Side-chain substitutions in a minibinder for an IS200/IS605 transposase

The target is an IS200/IS605 family transposase from Chitinophagaceae.

Target sequence: MSNTWKQSAVHVVFAPKYRQALLLPSIREHVESHMAGKIDGMDHQLMAIYAMPDHVHLLMAISMNMAPAMIMQVIKGETAHWINGQKLLPAHFEWQRGYRWFHISADRVPVVARYIRRQPEHHGQERFVDEDQRLMREQGVDFDPQYGFHEPL

Starting binder sequence: DYFDPKNYEKISLEDAYKKLDKGAFVYYVPLDKSGKRYAVARDGNKKYIVASKYYEKVKAYLDENF

Folding the sequences together gives this model.
Amino acid sequence: MSNTWKQSAVHVVFAPKYRQALLLPSIREHVESHMAGKIDGMDHQLMAIYAMPDHVHLLMAISMNMAPAMIMQVIKGETAHWINGQKLLPAHFEWQRGYRWFHISADRVPVVARYIRRQPEHHGQERFVDEDQRLMREQGVDFDPQYGFHEPL
Amino acid sequence: DYFDPKNYEKISLEDAYKKLDKGAFVYYVPLDKSGKRYAVARDGNKKYIVASKYYEKVKAYLDENF
């Protein structure tokens, strides 16, 4: 019997280079669909996704022994390549280096999934910078501006 | 390139509601290659898909109840 849920549920956050709001609403579903296809192709299990204009949230179960860096290289690298090859944006698209990788206990998975689905509602009230600081604190990580996502401009 | 609905077991709208009520996850996979939207339910290691015409109903149910 598999114990996949209790071993590998992760909440991942990453952003476009310079935190520009480049993931336009008009392409959001295309970007999400492409990422979902990549995650499925690596035999990981997508649980929730939302691409806000200036950052992306993923929740997924990792069912294989693959290093986080390799998983994220596929997701971020392949998606950026695809965005540019499809000319979905007027300018060259790149991700900011780095990502947040939060392990989520099985009992928290539904709460985190709901949070991700409601990203537009959430960010009517909270900036991404403030969200990132809060998530880091919830994981017991002291926020250091040096390690925060790049500010616009 | 895109999400491929062939990789998922089709279920009825009623079964999707039952899975949601029992705590299955639903996320939106907005587009397949033809531009159709789908609701996807994940229940353990099994992945299910609801016919594209029911996308908005599943989304509304999820948003109102979860």
């Amino acid at each position: 019997m598999s114990n996949t849920w209790k071993q590998s549920a992760v909440h991942v956050v990453f952003a476009p280079k310079y935190r520009q709001a480049l993931l336009l609403p008009s392409i959001r579903e295309h970007v999400e669909s492409h990422m979902a296809g990549k995650i499925d192709g690596m035999d990981h299990q997508l649980m929730a996704i939302y691409a806000m204009p200036d950052h992306v949230h993923l929740l997924m179960a990792i069912s294989m022994n693959m290093a986080p860096a390799m998983i994220m290289q596929v997701i971020k690298g392949e998606t950026a390549h695809w965005i540019n090859g499809q000319k979905l944006l007027p300018a060259h698209f790149e991700w900011q280096r780095g990502y947040r990788w939060f392990h989520i206990s099985a009992d928290r998975v539904p709460v985190v999934a709901r949070y991700i689905r409601r990203q537009p509602e959430h960010h009517g009230q909270e900036r991404f910078v403030d969200e990132d600081q809060r998530l880091m604190r919830e994981q017991g990580v002291d926020f250091d501006p040096q390690y925060g996502f790049h500010e616009p401009l | 390139d895109y999400f491929d609905p062939k990789n998922y077991e089709k279920i009825s709208l009623e079964d999707a509601y039952k899975k949601l009520d029992k705590g299955a996850f639903v996320y939106y996979v907005p587009l397949d290659k033809s531009g159709k939207r789908y609701a996807v339910a994940r229940d353990g290691n099994k992945k299910y898909i609801v016919a594209s015409k029911y996308y908005e109903k599943v989304k509304a149910y999820l948003d109102e109840n979860f």

All structures and effects described here are computed, and none is measured by experiment.

The first mutant carries V26S, in the binder's first strand, where valine only grazes the target's M47. The substitution is predicted to yield a binder equivalent to its parent, the best design so far, which is therefore kept. Serine also grazes M47, while binder Y27 gains contact with the target's A36, binder P30 leaves the target's S33, and binder K47 loses its salt bridge to the target's D40. Position 26 seems too peripheral for this swap to matter.

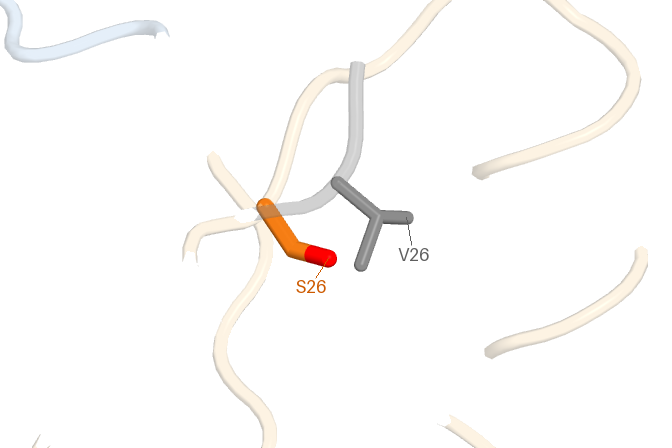
V26S, with the old side chain gray and the new one orange; target residues, blue in the close-ups, are too distant to be drawn here. These views use one predicted model apiece and draw its polar contacts as dashes; only those that persist from model to model count as bonds in the text.

N45S shortens a binder loop residue that brushes the target's W5. The computed reading is probably no real difference in affinity, and the parent stays. Serine has no steady partner, though binder V29 now meets the target's S33. The asparagine presumably contributes little.

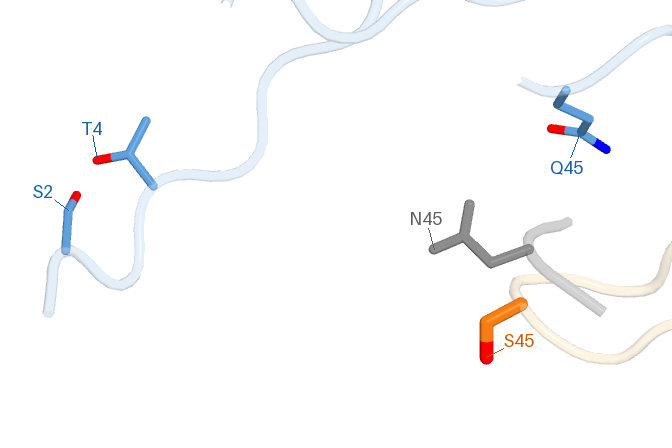
N45S near the target's S2, T4 and Q45.

L31R alters a loop leucine that rests against the target's E29 and H30 and hydrogen-bonds through its backbone to S33. When it is modeled, the complex is greatly destabilized. The mutant has no reliable placement on the target. Arginine might in principle pair with E29, but the compact, nonpolar leucine seems to fit this helical surface better.

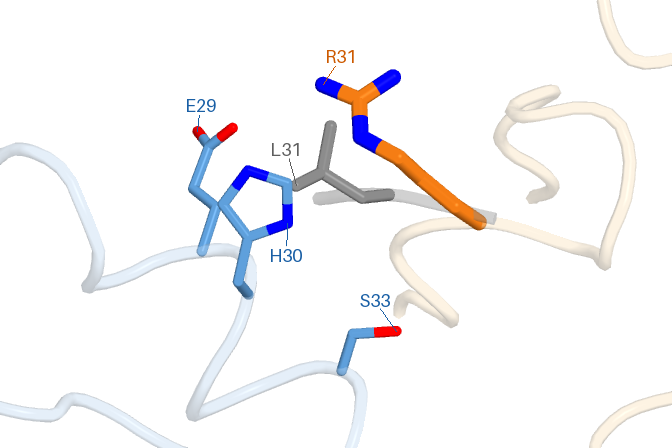
L31R with the target's E29, H30 and S33.

F66E changes the binder's last residue, whose backbone hydrogen-bonds to the target's R114. Where it is made, predicted affinity is preserved, and the parent is retained. Glutamate forms a salt bridge with the target's R117, and binder V29 replaces P30 against the target's S33, but binder D63 loses its backbone bond to the target's R118. The gains and losses may simply cancel.

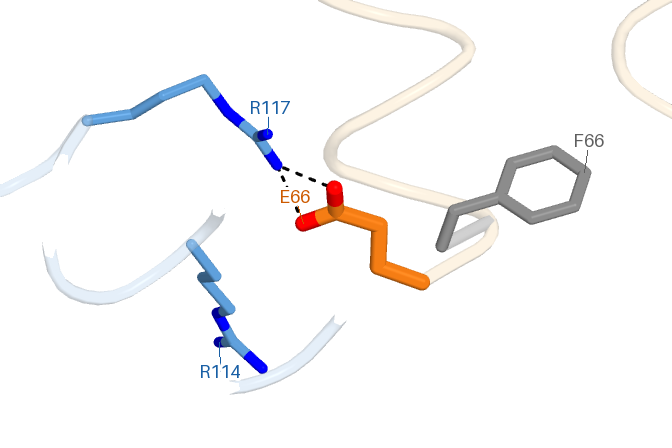
F66E in superimposed models, with the target's R114 and R117.

Y27H replaces a first-strand tyrosine lying against the target's L46 and M47. It yields a binder predicted to match the parent and is not carried forward. Histidine keeps both contacts and hydrogen-bonds to the L46 backbone, while binder P30 and R37 lose packing against the target's S33 and E29, respectively. A smaller, more polar ring is apparently adequate here.

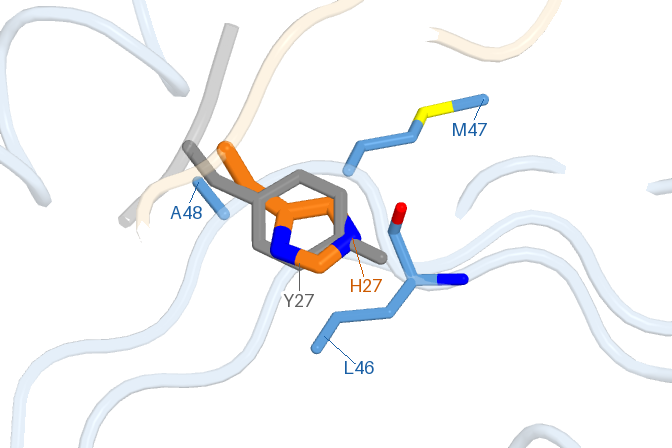
Y27H with the target's L46, M47 and A48.

The next mutant combines Y2R and F3M in the binder's N-terminal loop. Y2 hydrogen-bonds to the target's H30 and nestles against H30 and W82, whereas F3 just reaches the target's S33. The modeled verdict is probably a large loss in affinity, with no dependable binding arrangement. Removing a ring that meets two aromatic target residues is a plausible cause, but the substitutions cannot be separated.

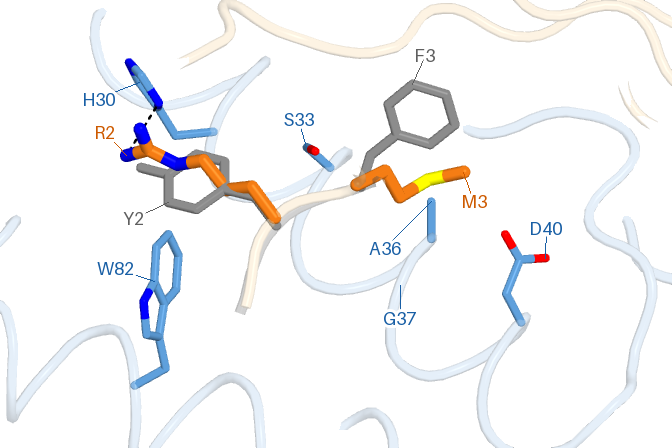
Y2R and F3M with the target's H30, S33, A36, G37, D40 and W82.

F3I changes only the phenylalanine, with its marginal contact to the target's S33. In the model, the complex is destabilized and the binder's position becomes uncertain. So light a contact does not explain the loss; the ring may help to shape the binder's own loop.

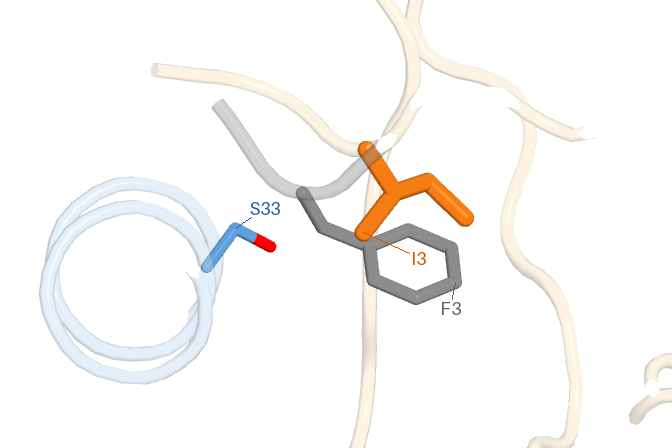
F3I beside the target's S33.

F3Y adds a hydroxyl to that ring near the target's S33, and R42E reverses the charge of a second-strand residue that leans on the target's Q45. Where both are made, predicted affinity falls steeply, and no trustworthy complex emerges. Glutamate could be repelled by the target's D40, which lies in this region, although the tyrosine may also be responsible.

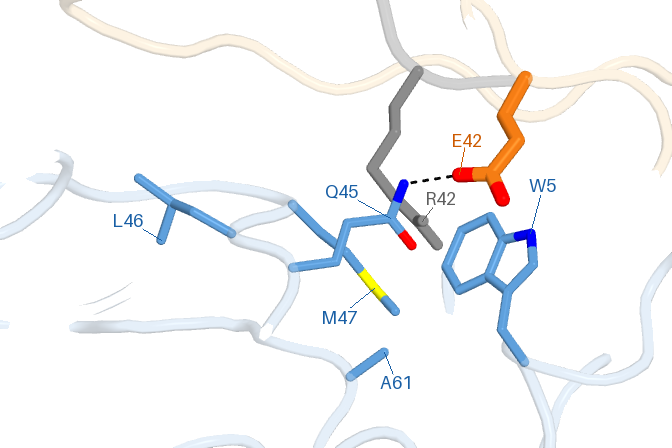
R42E with the target's W5, Q45, L46, M47 and A61.

L31P returns to the leucine that contacts the target's E29, H30 and S33. It is predicted to yield a far looser binder, with no well-defined docking position. Proline lacks an amide hydrogen and restricts the backbone, so it may disturb the bond to S33 as well as removing leucine's packing.

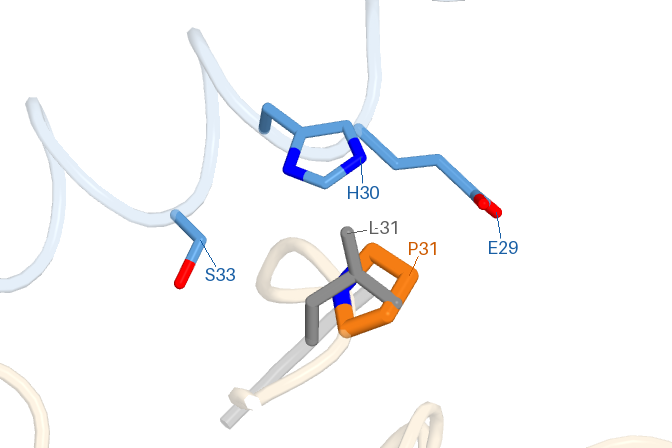
L31P overlaid on the parent's complex, with the target's E29, H30 and S33.

Y2T, F3Y and L31N together alter the binder's contacts with the target's H30 and W82, with S33, and with E29 and H30, respectively. The computed reading is probably a large loss in affinity. The mutant cannot be placed with confidence. Two substantial side chains on the same target helix become small and polar, which could remove much of the packing, though no single change can be blamed.

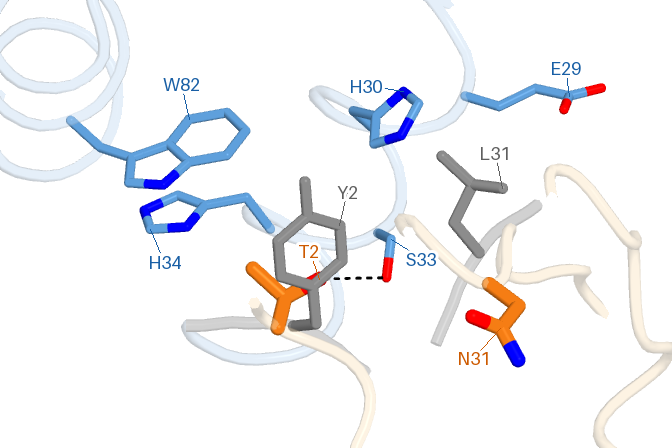
Y2T and L31N with the target's E29, H30, S33, H34 and W82.

F25K replaces a first-strand phenylalanine that sits against the target's V109. When it is modeled, the complex is destabilized and its geometry is unresolved. Valine offers a charged amine no partner, so this patch likely prefers a hydrophobic side chain.

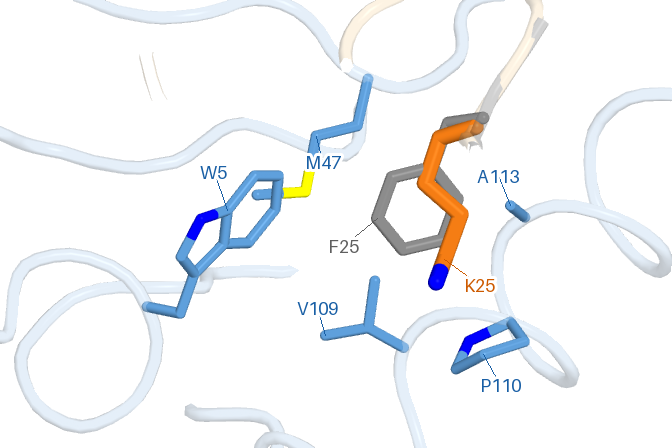
F25K overlaid on the parent's complex, with the target's W5, M47, V109, P110 and A113.

Another mutant carries V26I, L31E and L62W. Binder V26 skims the target's M47, L31 lies on the target's E29 and H30, and L62, in the second helix, rests against the target's R117. With these substitutions, predicted affinity drops sharply and no convincing complex forms. Glutamate beside E29 could be repulsive and tryptophan could be too bulky, but neither is tested alone.

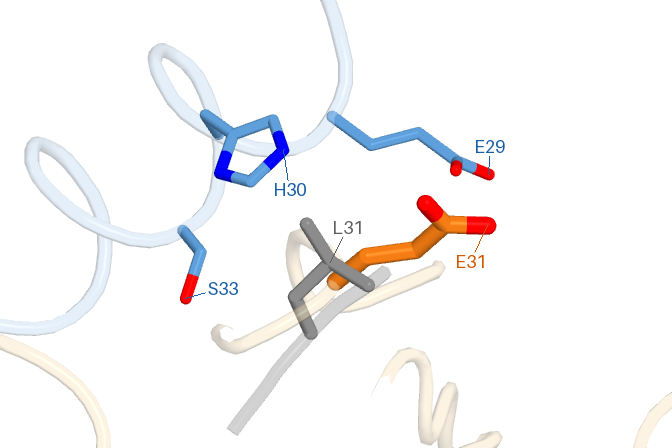
L31E overlaid on the parent's complex, with the target's E29, H30 and S33.

P30Y replaces a loop proline that touches the target's E29, E32 and S33. It is predicted to yield a tighter binder, and this mutant becomes the parent. Tyrosine lies against the target's A36 and hydrogen-bonds to D40. A longer side chain with a polar tip can apparently reach farther along this helix than proline can.

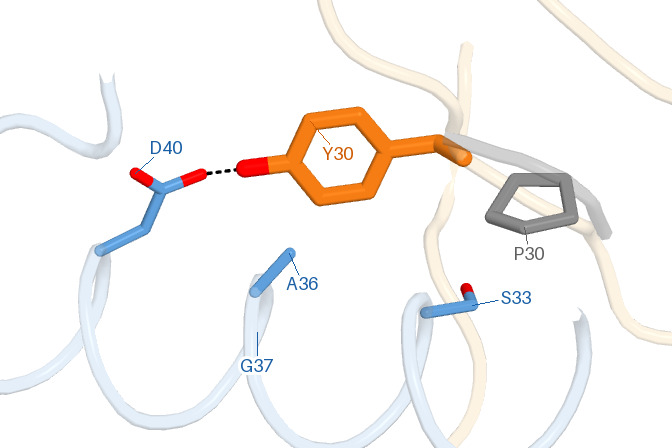
P30Y in superimposed models, with the target's S33, A36, G37 and D40.

Y27L, Y28R and L31K are made in this new parent, where Y27 only brushes the target's M47, Y28 lies against its L46, and L31 holds its place on E29, H30 and S33. The modeled verdict is probably a large loss in affinity, with no credible binding position. Two charges replace residues used for packing, and lysine echoes the earlier L31R, but the individual effects are unknown.

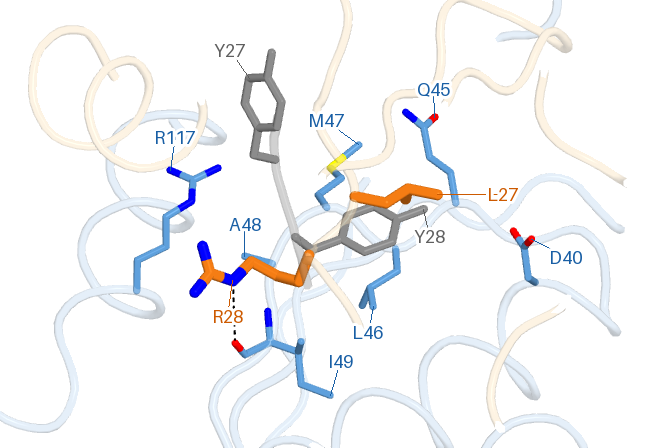
Y28R and Y27L with the target's D40, Q45, L46, M47, A48, I49 and R117.

Y30R replaces the tyrosine contacting the target's A36 and D40, while L62V shortens the leucine against the target's R117. When the pair is modeled, the complex is stabilized, and both pass into the next parent. Arginine keeps the A36 contact and trades the D40 bond for hydrogen bonds to the side chain and backbone of the target's S33; valine still meets R117. Like tyrosine, arginine offers reach and a polar end, though the gain may owe something to either substitution.

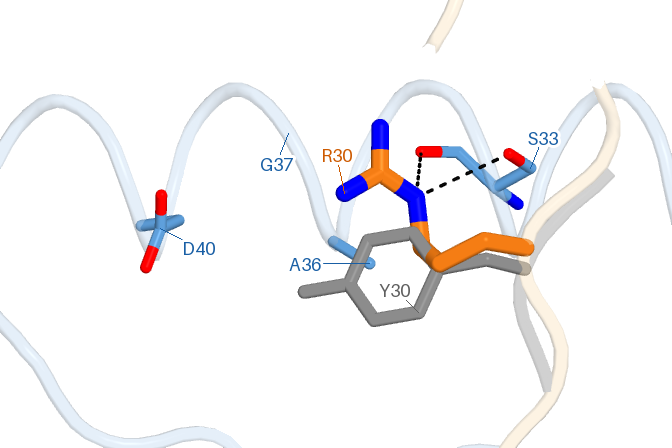
Y30R with the target's S33, A36, G37 and D40.

I49V trims a residue in the binder's third strand that has no steady target contact. Where it is made, predicted affinity is preserved, and the parent is unchanged. Valine makes no lasting contact either, as expected of a conservative change away from the interface.

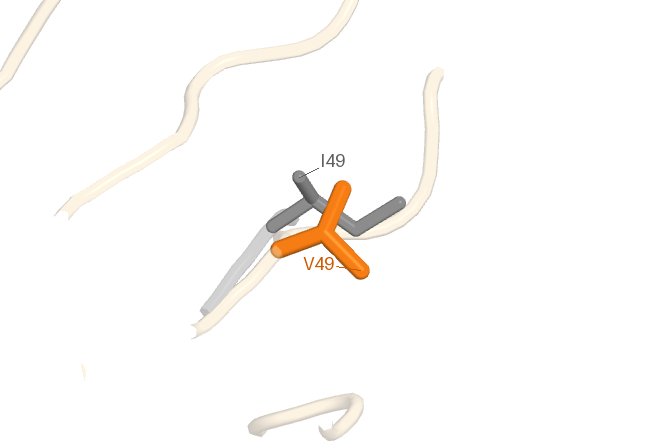
I49V, with no target residue near enough to be drawn.

Y27K, R42D and N45F come next. Binder Y27 lightly touches the target's M47 and R117, while binder R42 rests on the target's Q45 and binder N45 grazes it. The combination is predicted to yield a far looser binder, whose placement is uncertain. Lysine near R117 and aspartate near the target's D40 could each meet a like charge, but the cause is not isolated.

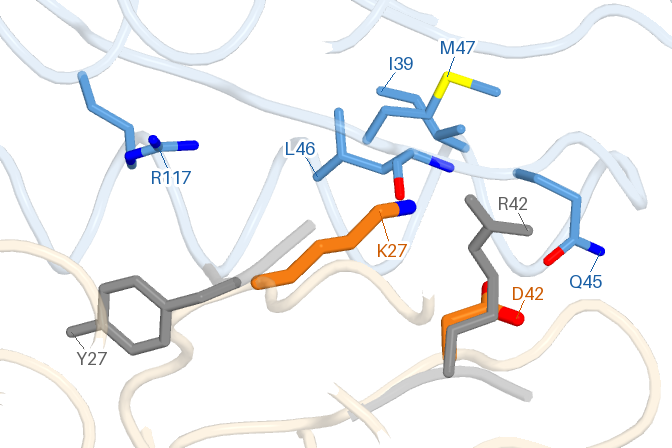
R42D and Y27K overlaid on the parent's complex, with the target's I39, Q45, L46, M47 and R117.

D1G changes the binder's first residue, which has no steady partner, and L31F enlarges the leucine against the target's E29, H30 and S33. The computed reading is probably a large loss in affinity. Glycine makes no steady contact, phenylalanine retains all of leucine's, and binder R37 loses its packing against the target's E29. These changes hardly explain so large a drop, which may reflect a poorer fit of the ring or a more flexible terminus.

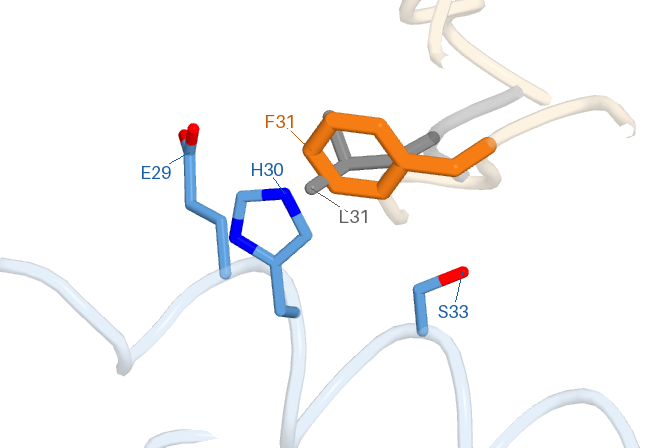
L31F with the target's E29, H30 and S33.

E14D, D43N and Y54D lie in the binder's first helix, second strand and second helix, and none of the old residues steadily touches the target. When they are modeled, the complex is stabilized, and all three are kept. The new residues make no steady contacts either, but the binder shifts. Its D1 backbone gains a hydrogen bond to the target's H34, and its Y2 regains packing and a hydrogen bond with the target's H30. Meanwhile binder V26 leaves the target's M47, and binder Y28 leaves the target's A36 and L46. The benefit is presumably indirect and cannot be assigned to one substitution.

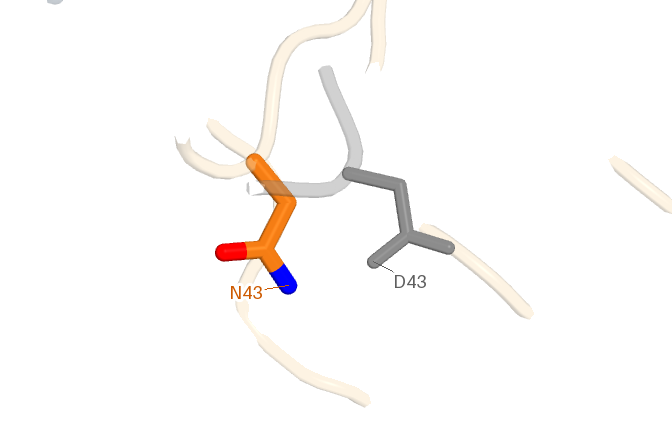
D43N, with no target residue near enough to be drawn.

This last mutant is the best design overall and is predicted to bind far better than the starting one, with a confidently modeled interface. It differs from the start by E14D, P30R, D43N, Y54D and L62V.

Final binder sequence: DYFDPKNYEKISLDDAYKKLDKGAFVYYVRLDKSGKRYAVARNGNKKYIVASKDYEKVKAYVDENF

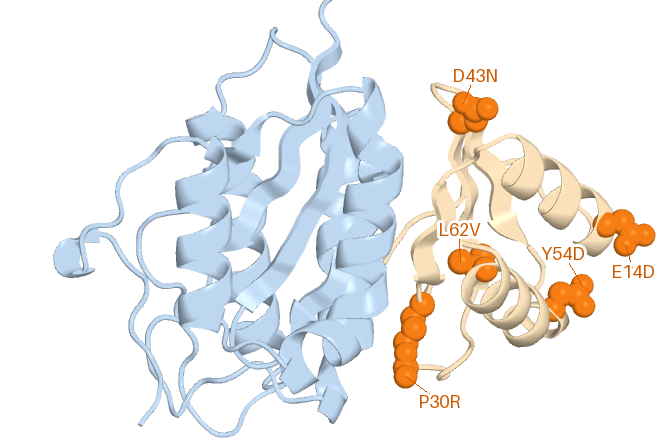
The final complex, with the target pale blue, the binder pale orange and the side chains that differ from the start as orange spheres.

The predictions favor a binder that covers the target's helix from E29 to D40 with rings and long polar side chains. In the final model, binder Y2 meets the target's H30 and W82, and binder F3 lies against its A36 and D40. Position 30 favors reach and a polar tip: binder R30 now forms a salt bridge with the target's E29, as does binder R37, and takes over the H30 contact and backbone bond to S33 earlier made by L31. The target's D40 is served by salt bridges from binder R42 and K47 and a hydrogen bond from binder Y8.

Nearby, the predictions favor a hydrophobic ring at binder position 25, against the target's M47, V109 and A113, and a ring at 27, against its L46, where histidine also serves. At the binder's C-terminal end, a modest aliphatic residue at 62 meets the target's R117, while the backbones of 63 and 66 bond to its R114, R117 and R118.

The models disfavor lysine at binder position 25 and isoleucine at 3 and, on evidence from combined mutants only, acids at 42 and loss of Y2. Leucine is the safest choice at 31, since every mutant replacing it is predicted to bind far more weakly, although it has no steady target contact in the final model.